Substitutions in an antibody Fv against a DUF306 domain-containing protein

The starting design was an antibody Fv modelled against a DUF306 domain-containing protein from Gammaproteobacteria. All structures and effects described here came from computation, not from experiment.

Target sequence: MKYTLSSAALLALLIFLPSATAQDSGATPLVGSWGGPLVIGEDDLGLIFNITMADGEYSASMISDGLGIYGMPADRVSLRGLSLTVIIRRLDVEFTGTLRFDEAGEELLRIDASWFQGSEMVPVVLRPVE

Starting design: VH: EVQLVESGGGLVQPGGSLRLSCAASEFDVRNYYMSWVRQAPGKGLEWVSVIGVFSNAHYADSVKGRFTISRDNSKNTLYLQMNSLRAEDTGVYYCARLYNMALAYWGQGTLVTVSS VL: DIQMTQSPSSLSASVGDRVTITCQASQDIGDSLNWYQQKPGKAPKLLIFDAYNLQTGVPSRFSASGSGTDFTFTISSLQPEDIATYYCHQDSRLTSTFGQGTRLEIK

Computed backbone of the complex, before any changes:
Amino acid sequence: MKYTLSSAALLALLIFLPSATAQDSGATPLVGSWGGPLVIGEDDLGLIFNITMADGEYSASMISDGLGIYGMPADRVSLRGLSLTVIIRRLDVEFTGTLRFDEAGEELLRIDASWFQGSEMVPVVLRPVE
Amino acid sequence: EVQLVESGGGLVQPGGSLRLSCAASEFDVRNYYMSWVRQAPGKGLEWVSVIGVFSNAHYADSVKGRFTISRDNSKNTLYLQMNSLRAEDTGVYYCARLYNMALAYWGQGTLVTVSS
Amino acid sequence: DIQMTQSPSSLSASVGDRVTITCQASQDIGDSLNWYQQKPGKAPKLLIFDAYNLQTGVPSRFSASGSGTDFTFTISSLQPEDIATYYCHQDSRLTSTFGQGTRLEIK
């Protein structure tokens, strides 16, 4: 499920990221399931975030088969412009990413992110999961 | 089918050292959070340590600086190196594999006695 | 560290009784609380994870509720095989902690 962003003028597009928060009480482009590899050493442990929205606030639940995690809620999910932050205190994890839209700005294609845990960083790319 | 078998417990004098082993089967230790939990005779459970996928370790304050959790992925074995042992370290030591960070799979434990 | 306080420390009840054990966290842990059963001479067994989810194979007479700082564990109809010590356990951080335990005996 994807939202179409207005293709208005370039200046409006820069300010329009706050205007993309112009209230539509329906689903945002970020709401949904996002999956990709979580590669540590030679192993892909897998990563899925199920992201929801309620009362103007995002929530996320994490699945990673390789970590033995099958629905761990995030402690914080925040989106500031195109910057996504997910905090999972149980694992000492900070996940930070950038939302990447298509050239028209209409479809959210992926999240280019970093998984920070302790002093370690793992790059992660998340894409929609059907 | 997940199995965890602890070994290496025994009698040791205060100030001594001991290394516990936990042999795992039906899963790779490198891919899971794993913990040590201990229980003094007649007492409750005390979490001791956890190791994560980057071999990042965390310890209870009571053992920090004296105990080291580690693993050998080629032997599929978790270890607890216990140094500067004290009488209050006496107890049964369990290893466990985590599921959603809960202690879902447990070994049967190995007894450590620290006594003069 | 997050401190976990269980009540009561011990409890005697008859077969068929409803048994309630409580656990209080020293700070908000959300739903990050688990319940374990330990029979004499045996390793602990996970019964309930994430505050209220029953582990596979655990009888439905066991249940739990709560969130934040106050948690409740219930056996709806006590059976002879439920003689054990019960522990709560918080895992809201990698440095997890147990409650002191509740010894349950049959009258």
């Amino acid at each position: 499920m994807k939202y179409t962003l207005s293709s208005a003028a370039l200046l409006a597009l820069l300010i329009f990221l706050p205007s993309a928060t112009a209230q539509d009480s329906g689903a945002t482009p970020l709401v949904g399931s996002w999956g990709g590899p979580l590669v540590i050493g030679e192993d892909d442990l897998g990563l899925i975030f199920n992201i929801t929205m309620a009362d103007g606030e995002y929530s996320a639940s994490m699945i990673s088969d390789g970590l033995g995690i099958y629905g761990m809620p995030a402690d914080r999910v925040s989106l500031r412009g195109l910057s996504l932050t997910v905090i999972i205190r149980r694992l000492d994890v900070e996940f930070t990413g950038t939302l990447r839209f298509d050239e028209a700005g209409e479809e959210l294609l992926r999240i280019d992110a970093s998984w920070f845990q302790g002093s370690e960083m793992v790059p992660v790319v998340l894409r929609p999961v059907e | 089918e997940v199995q965890l078998v602890e070994s290496g417990g025994g009698l040791v004098q205060p100030g001594g050292s001991l290394r516990l082993s936990c042999a795992a089967s039906e899963f790779d230790v490198r891919n899971y959070y794993m913990s040590w939990v201990r229980q003094a005779p007649g007492k409750g459970l005390e979490w001791v340590s956890v190791i994560g996928v980057f071999s990042n370790a965390h310890y209870a304050d009571s053992v920090k600086g004296r105990f080291t959790i580690s693993r050998d992925n080629s032997k599929n074995t978790l270890y607890l190196q216990m140094n500067s042992l004290r009488a209050e370290d006496t107890g049964v030591y369990y290893c466990a594999r985590l599921y959603n960070m809960a202690l879902a799979y447990w070994g049967q434990g190995t007894l450590v006695t620290v006594s003069s | 560290d997050i401190q976990m306080t269980q009540s009561p420390s011990s409890l005697s009840a008859s077969v068929g009784d409803r048994v309630t054990i409580t656990c209080q966290a020293s700070q908000d842990i959300g739903d990050s609380l688990n319940w374990y059963q330990q029979k004499p001479g045996k390793a602990p067994k996970l019964l309930i994870f994430d505050a209220y989810n029953l582990q596979t194979g655990v009888p439905s007479r066991f249940s739990a509720s709560g969130s934040g700082t106050d948690f409740t564990f219930t056996i709806s109809s006590l059976q002879p095989e439920d003689i054990a010590t019960y522990y709560c356990h918080q895992d809201s951080r990698l440095t997890s902690t147990f409650g002191q335990g509740t010894r349950l005996e049959i009258k």

Binder residues carry H: or L: for the heavy or light chain, and target residues have no prefix. Numbering is sequential along each chain.

In CDR-H1, H:R30 formed a salt bridge with D43, while H:Y33 lay against L91 and hydrogen-bonded to Q117. In CDR-H2, H:V53 and H:F54 met the nonpolar surface around I40. CDR-H3 ran along G68 and Y70, with H:M101 reaching M72 and L91. The light chain surrounded R90 with L:S32, L:D50 and L:D91.

Mutant 1. H:V53M and H:N56L changed a CDR-H2 valine touching I40 and L67 and an asparagine with no lasting contact. The variant behaved as an improved binder in the prediction and became the best design so far. H:M53 additionally reached L38, W115 and Q117, and H:L56 settled against Q117. Burying more nonpolar surface probably helped, though neither substitution was tested alone.

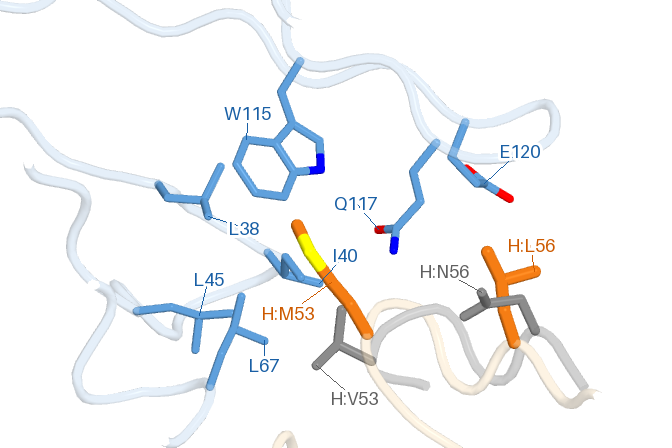
H:V53M and H:N56L near I40, L67, W115 and Q117, with old side chains gray, new ones orange and target residues blue. Here and below, any dashes link polar atoms that lie close in one sampled model; the discussion ignores those that don't recur across predictions.

Mutant 2. H:M53Y replaced the methionine lying among I40, L67 and W115, and H:N100D replaced the CDR-H3 asparagine bonded to the backbone of G68, Y70 and G71. With both engineered in, the target was predicted to find the binder a far looser partner. No reliable complex emerged. The ring may have crowded the site, or aspartate, lacking a side-chain hydrogen-bond donor, may have suited the backbone carbonyls poorly.

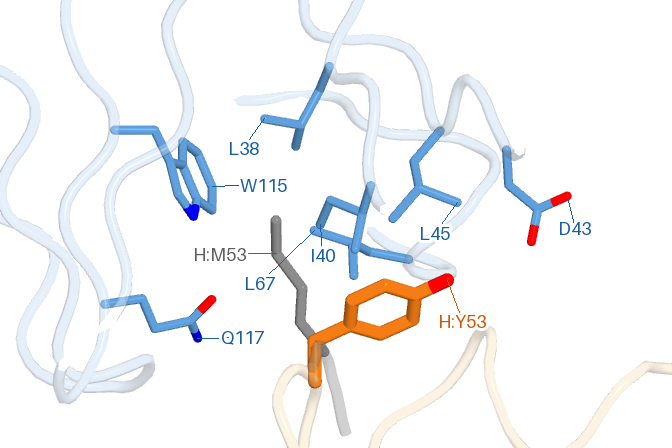
H:M53Y with L38, I40, L67 and W115.

Mutant 3. L:S32H, L:D50Y, L:Y52I and L:L94F altered the light chain, where L:S32 hydrogen-bonded to R90, L:D50 paired with its charge, L:Y52 made no regular contact and L:L94 touched L91. The set greatly weakened predicted affinity. L:H32 kept a hydrogen bond to R90, L:Y50 rested on P73 and R90, L:I52 stayed clear, and L:F94 spanned R90 to D92. Losing the salt bridge plausibly outweighed the added packing.

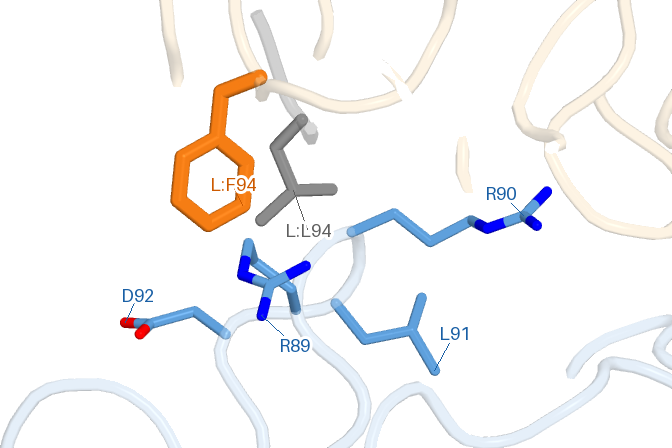
L:L94F with R89, R90, L91 and D92.

Mutant 4. H:D28T, H:M53I, H:F54L and H:Y99D came together. H:D28 had no stable contact, H:M53 sat among I40, L67 and W115, H:F54 touched I40, Q117, E120 and V122, and H:Y99 leaned on Y70. The binder bearing them was predicted to stick far better than the best design so far, and took its place. H:T28 grazed D43, H:I53 retained I40, L67 and W115, and H:D99 still met Y70. H:L54 left I40 but gained a backbone hydrogen bond to Q117, while H:Y33 gained one to the L91 backbone. Compact side chains may have allowed closer seating, and removing an acid near D43 may have eased repulsion, but the credit could not be divided.

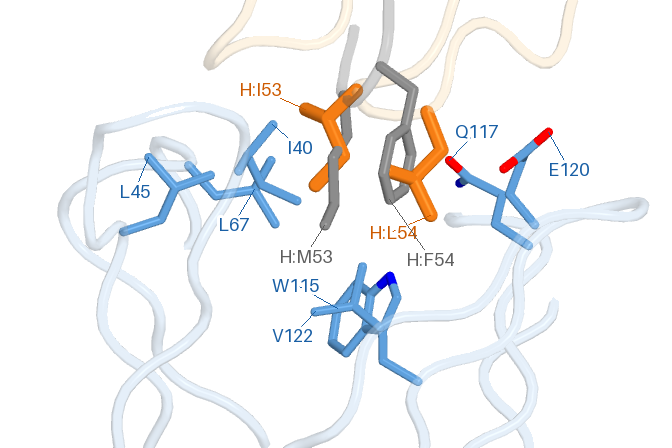
H:M53I and H:F54L with I40, L67, W115, Q117, E120 and V122.

Mutant 5. H:R30Y replaced the CDR-H1 arginine that lay along I40 and paired with D43. It likely disfavored complex formation, by a clear computed margin. The tyrosine found no lasting partner, and H:L54 shifted onto I40, losing its bond to Q117. A long, positive side chain apparently suited this acidic loop better than a neutral ring.

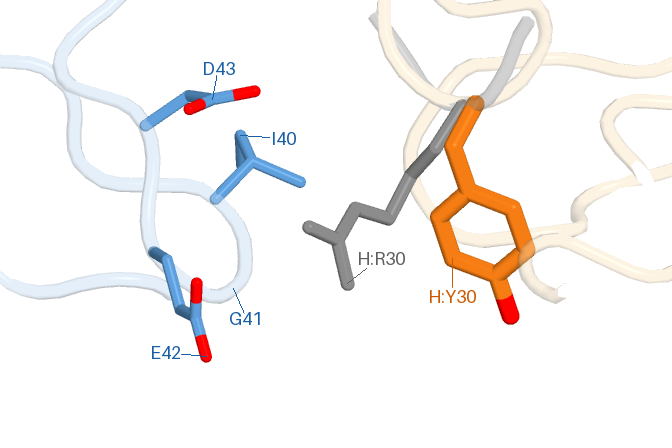
H:R30Y with I40, G41, E42 and D43.

Mutant 6. H:L98V shortened a CDR-H3 leucine that only brushed L67. The variant behaved as a severely compromised binder in the model. Valine brushed L67 too, so direct contact did not explain the drop. However, H:Y32 lost G68, and H:N100 lost its packing against Y70 and its backbone bond to R90, suggesting that the leucine supported the loop's shape.

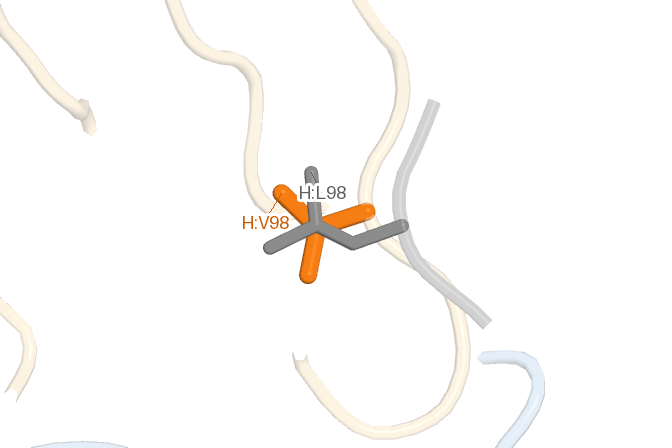
Close-up of H:L98V, with no target residue near enough to be drawn.

Mutant 7. H:L98V, again at the edge of L67, was combined with H:D99F at the aspartate against Y70. With this pair built in, the target was expected to find the Fv a much looser partner. H:V98 lost touch with the target. H:F99 reached I69, M72, R90 and L91, but H:N100 gave up its hydrogen bonds to the G68 and Y70 backbone. The new hydrophobic contacts did not rescue H:L98V and may have displaced the loop.

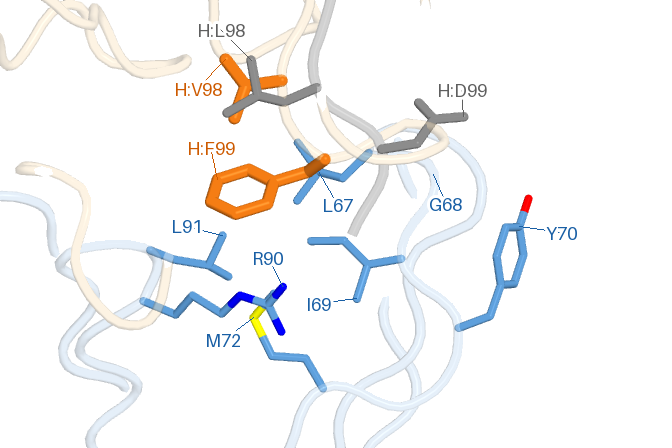
H:D99F and H:L98V with G68, I69, Y70, M72, R90 and L91.

Mutant 8. H:T28A, H:L54P, H:D99E and L:L94R changed residues that respectively grazed D43, bonded to Q117, touched Y70, and lay on L91 and D92. Together they sharply weakened predicted affinity. The complex could not be placed with confidence. Proline lacks a backbone NH and could have disrupted the Q117 bond, while the new arginine risked repulsion from R89 and R90; neither cause was isolated.

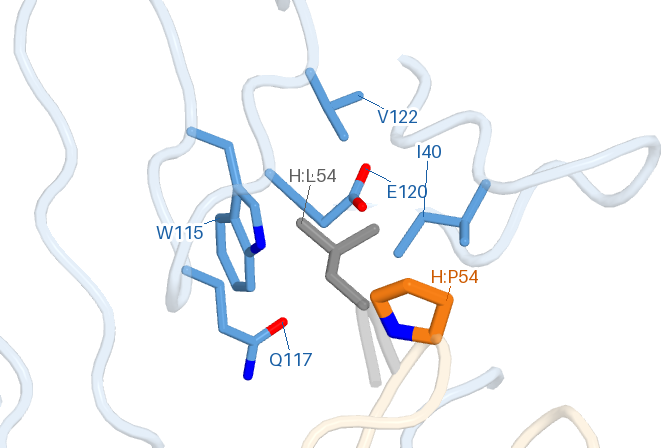
H:L54P with I40, W115, Q117, E120 and V122.

Mutant 9. H:Y33L replaced the tyrosine that contacted L67 and L91 and hydrogen-bonded to Q117 and the L91 backbone. This binder was computed to stick far worse than the best design so far. Leucine only skimmed L91, and H:L54 lost its Q117 bond as CDR-H2 contacts rearranged. The site seemed to need both the ring's reach and its hydroxyl.

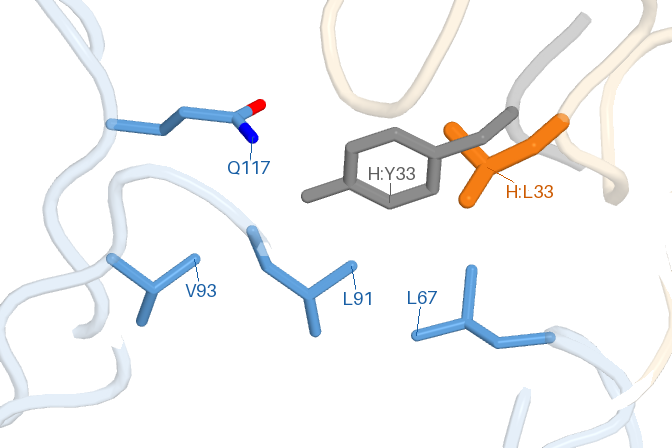
H:Y33L with L67, L91, V93 and Q117.

Mutant 10. H:N100Q lengthened the residue that lay against Y70 and hydrogen-bonded to G68, Y70 and R90. It likely favored complex formation, with a clear predicted gain, and was carried forward as the best design so far. Glutamine kept those interactions and restored a bond to the G71 backbone, while H:D99 gained a hydrogen bond to Y70. The extra methylene probably positioned the amide better along this loop.

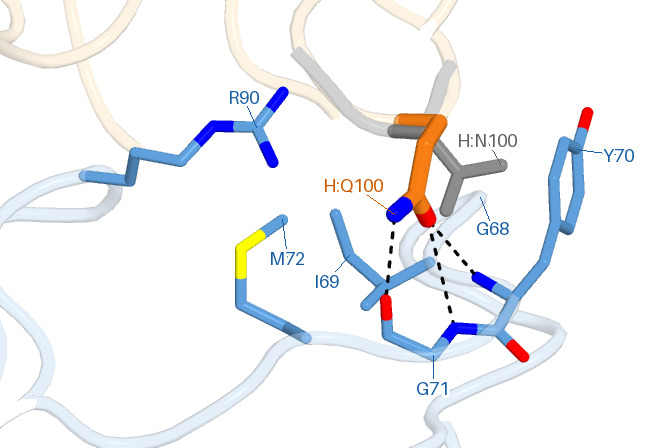
H:N100Q with G68, I69, Y70, G71, M72 and R90.

Mutant 11. H:Y33V put valine in place of the tyrosine linking L67, L91 and Q117. The variant was modelled as a heavily compromised binder. No trustworthy binding arrangement resulted. Like leucine, valine offered neither ring nor hydroxyl, and presumably left a gap.

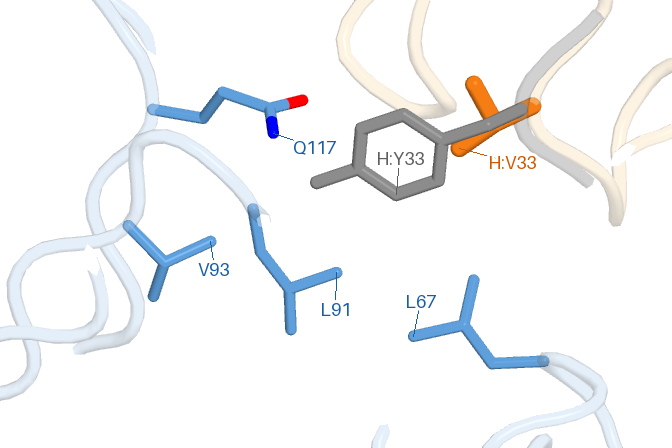
H:Y33V laid onto the earlier design's pose, with L67, L91, V93 and Q117.

Mutant 12. L:L94P altered the CDR-L3 leucine resting on L91 and D92. The target was predicted to find this an essentially unchanged partner, and the substitution was not kept. Proline retained D92 but not L91, and H:M101 lost I69. The leucine's contact with L91 therefore appeared to contribute little.

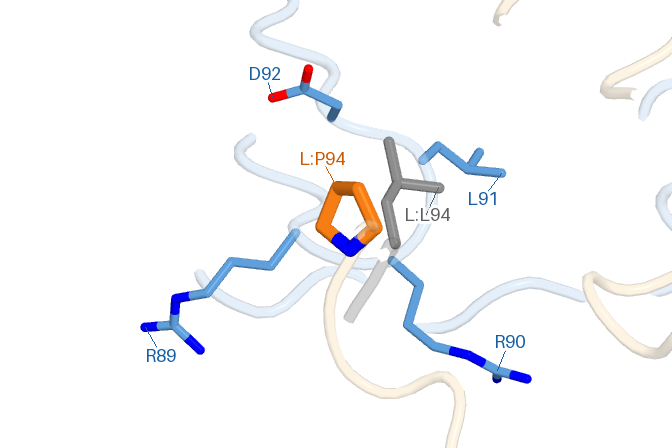
L:L94P with R89, R90, L91 and D92.

Mutant 13. H:L56S replaced the leucine touching D92, Q117 and G118, and L:D91S replaced an aspartate salt-bridged to R90. The pair left predicted affinity about as it was and was not adopted. H:S56 hydrogen-bonded to D92 and still touched Q117, while L:S91 kept the backbone bond to R90 and exchanged the salt bridge for a hydrogen bond. Polar contacts may have compensated at both sites, although opposing effects could also have cancelled.

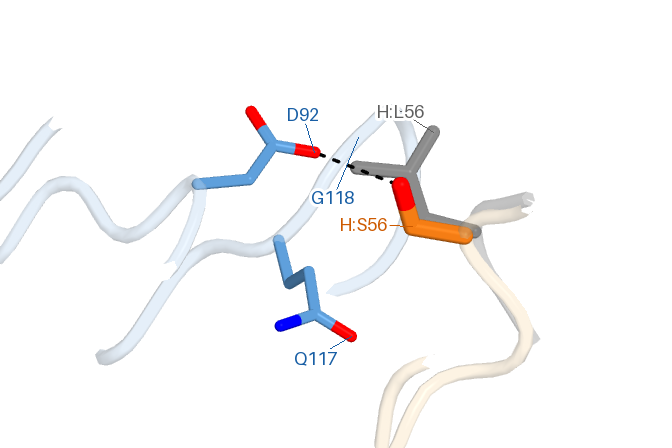
H:L56S with D92, Q117 and G118.

Mutant 14. H:Y32L, H:L54I, H:L56Y and L:D50E changed residues that respectively touched L67, bonded to Q117 while covering E120 to V122, lay near D92 and G118, and paired with R90. The binder bearing them was expected to stick much less well than the best design so far. H:L32, H:Y56 and L:E50 preserved their contacts, and H:Y56 added a hydrogen bond to D92. H:I54, however, touched only I40 and E120, and H:Y33 lost its L91 backbone bond. Branching next to the backbone at H:54 was a plausible, unproven cause.

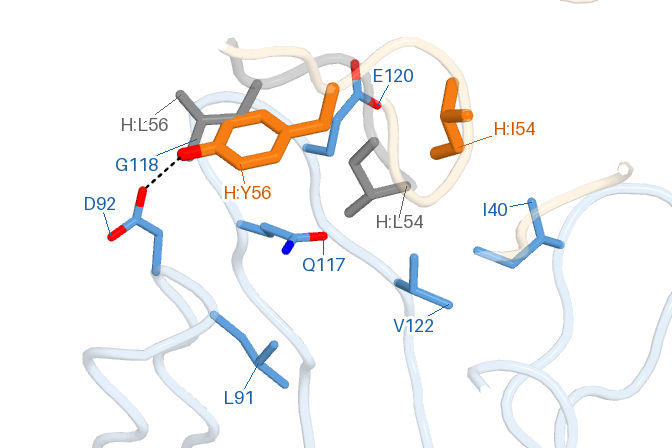
H:L54I and H:L56Y with I40, D92, Q117, G118, E120 and V122.

Mutant 15. H:Y32F, H:L54R, L:S32N and L:D50N replaced the tyrosine on L67, the leucine along Q117 to V122, and the serine and aspartate holding R90. In the prediction, they likely disfavored complex formation strongly. The modelled placement was too uncertain to give contacts. Neutralizing L:D50 or forcing a long, charged residue into H:54 could each have contributed.

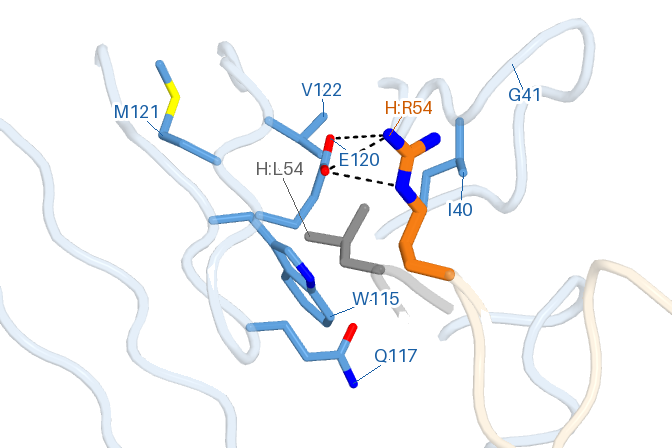
H:L54R with I40, W115, Q117, E120, M121 and V122.

Mutant 16. H:T28R, H:Y33W, H:D99V and L:L94N changed the threonine near D43, the tyrosine bonded to L91 and Q117, the aspartate bonded to Y70, and the leucine on L91 and D92. The variant behaved as a badly compromised binder in the calculation. H:R28 gained a salt bridge to D43, and H:W33 still covered L67 and L91. But H:W33 and H:V99 made none of their predecessors' hydrogen bonds, and L:N94 only grazed R89 and D92. Those lost bonds probably outweighed the new charge pair.

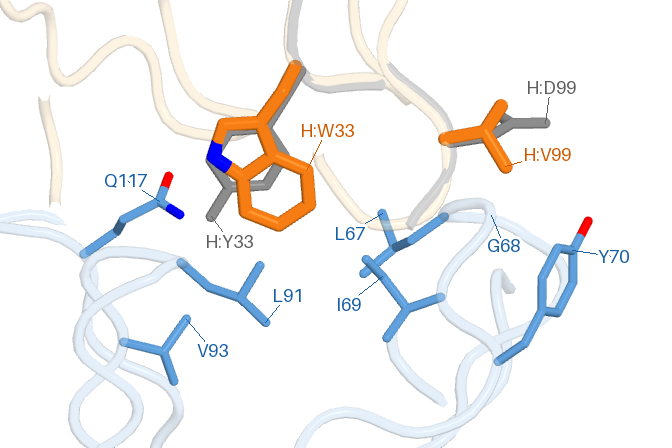
H:Y33W and H:D99V with L67, G68, Y70, L91 and Q117.

Mutant 10 was the best design overall, with a confidently modelled interface and far better predicted binding than the start. It carried H:D28T, H:V53I, H:F54L, H:N56L, H:Y99D and H:N100Q, with the light chain unchanged.

Final design: VH: EVQLVESGGGLVQPGGSLRLSCAASEFTVRNYYMSWVRQAPGKGLEWVSVIGILSLAHYADSVKGRFTISRDNSKNTLYLQMNSLRAEDTGVYYCARLDQMALAYWGQGTLVTVSS VL: DIQMTQSPSSLSASVGDRVTITCQASQDIGDSLNWYQQKPGKAPKLLIFDAYNLQTGVPSRFSASGSGTDFTFTISSLQPEDIATYYCHQDSRLTSTFGQGTRLEIK

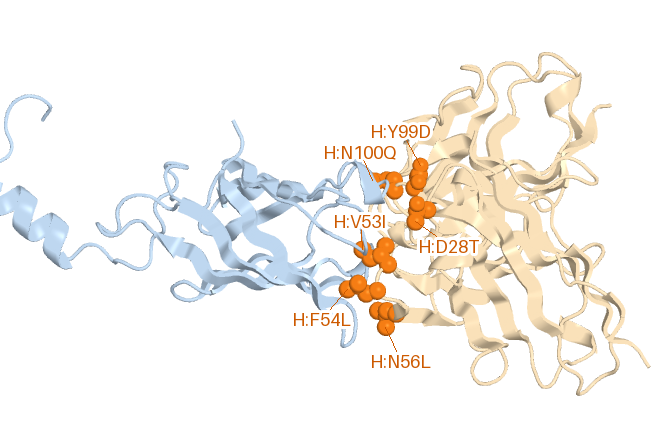
The whole final complex, with the target pale blue, the binder pale orange and side chains differing from the start as orange spheres.

For this target, the predictions favored tyrosine at H:33 to join L67, L91 and Q117, glutamine at H:100 to bond along the G68 to G71 backbone, and leucine at H:98, apparently as loop support. Arginine was preferred to tyrosine at H:30, beside I40 and D43. On evidence from combined substitutions, they also favored an aliphatic H:53 against I40, L67 and W115, leucine at H:54 along Q117 to V122, aspartate at H:99 by Y70, and an acid at L:50 facing R90. L:94 tolerated proline, and H:56 and L:91 tolerated serine together. The predictions argued against shrinking H:33 or H:98, and against gaining bulky contacts at the cost of the hydrogen bonds to Q117 and the target backbone or the L:D50 salt bridge.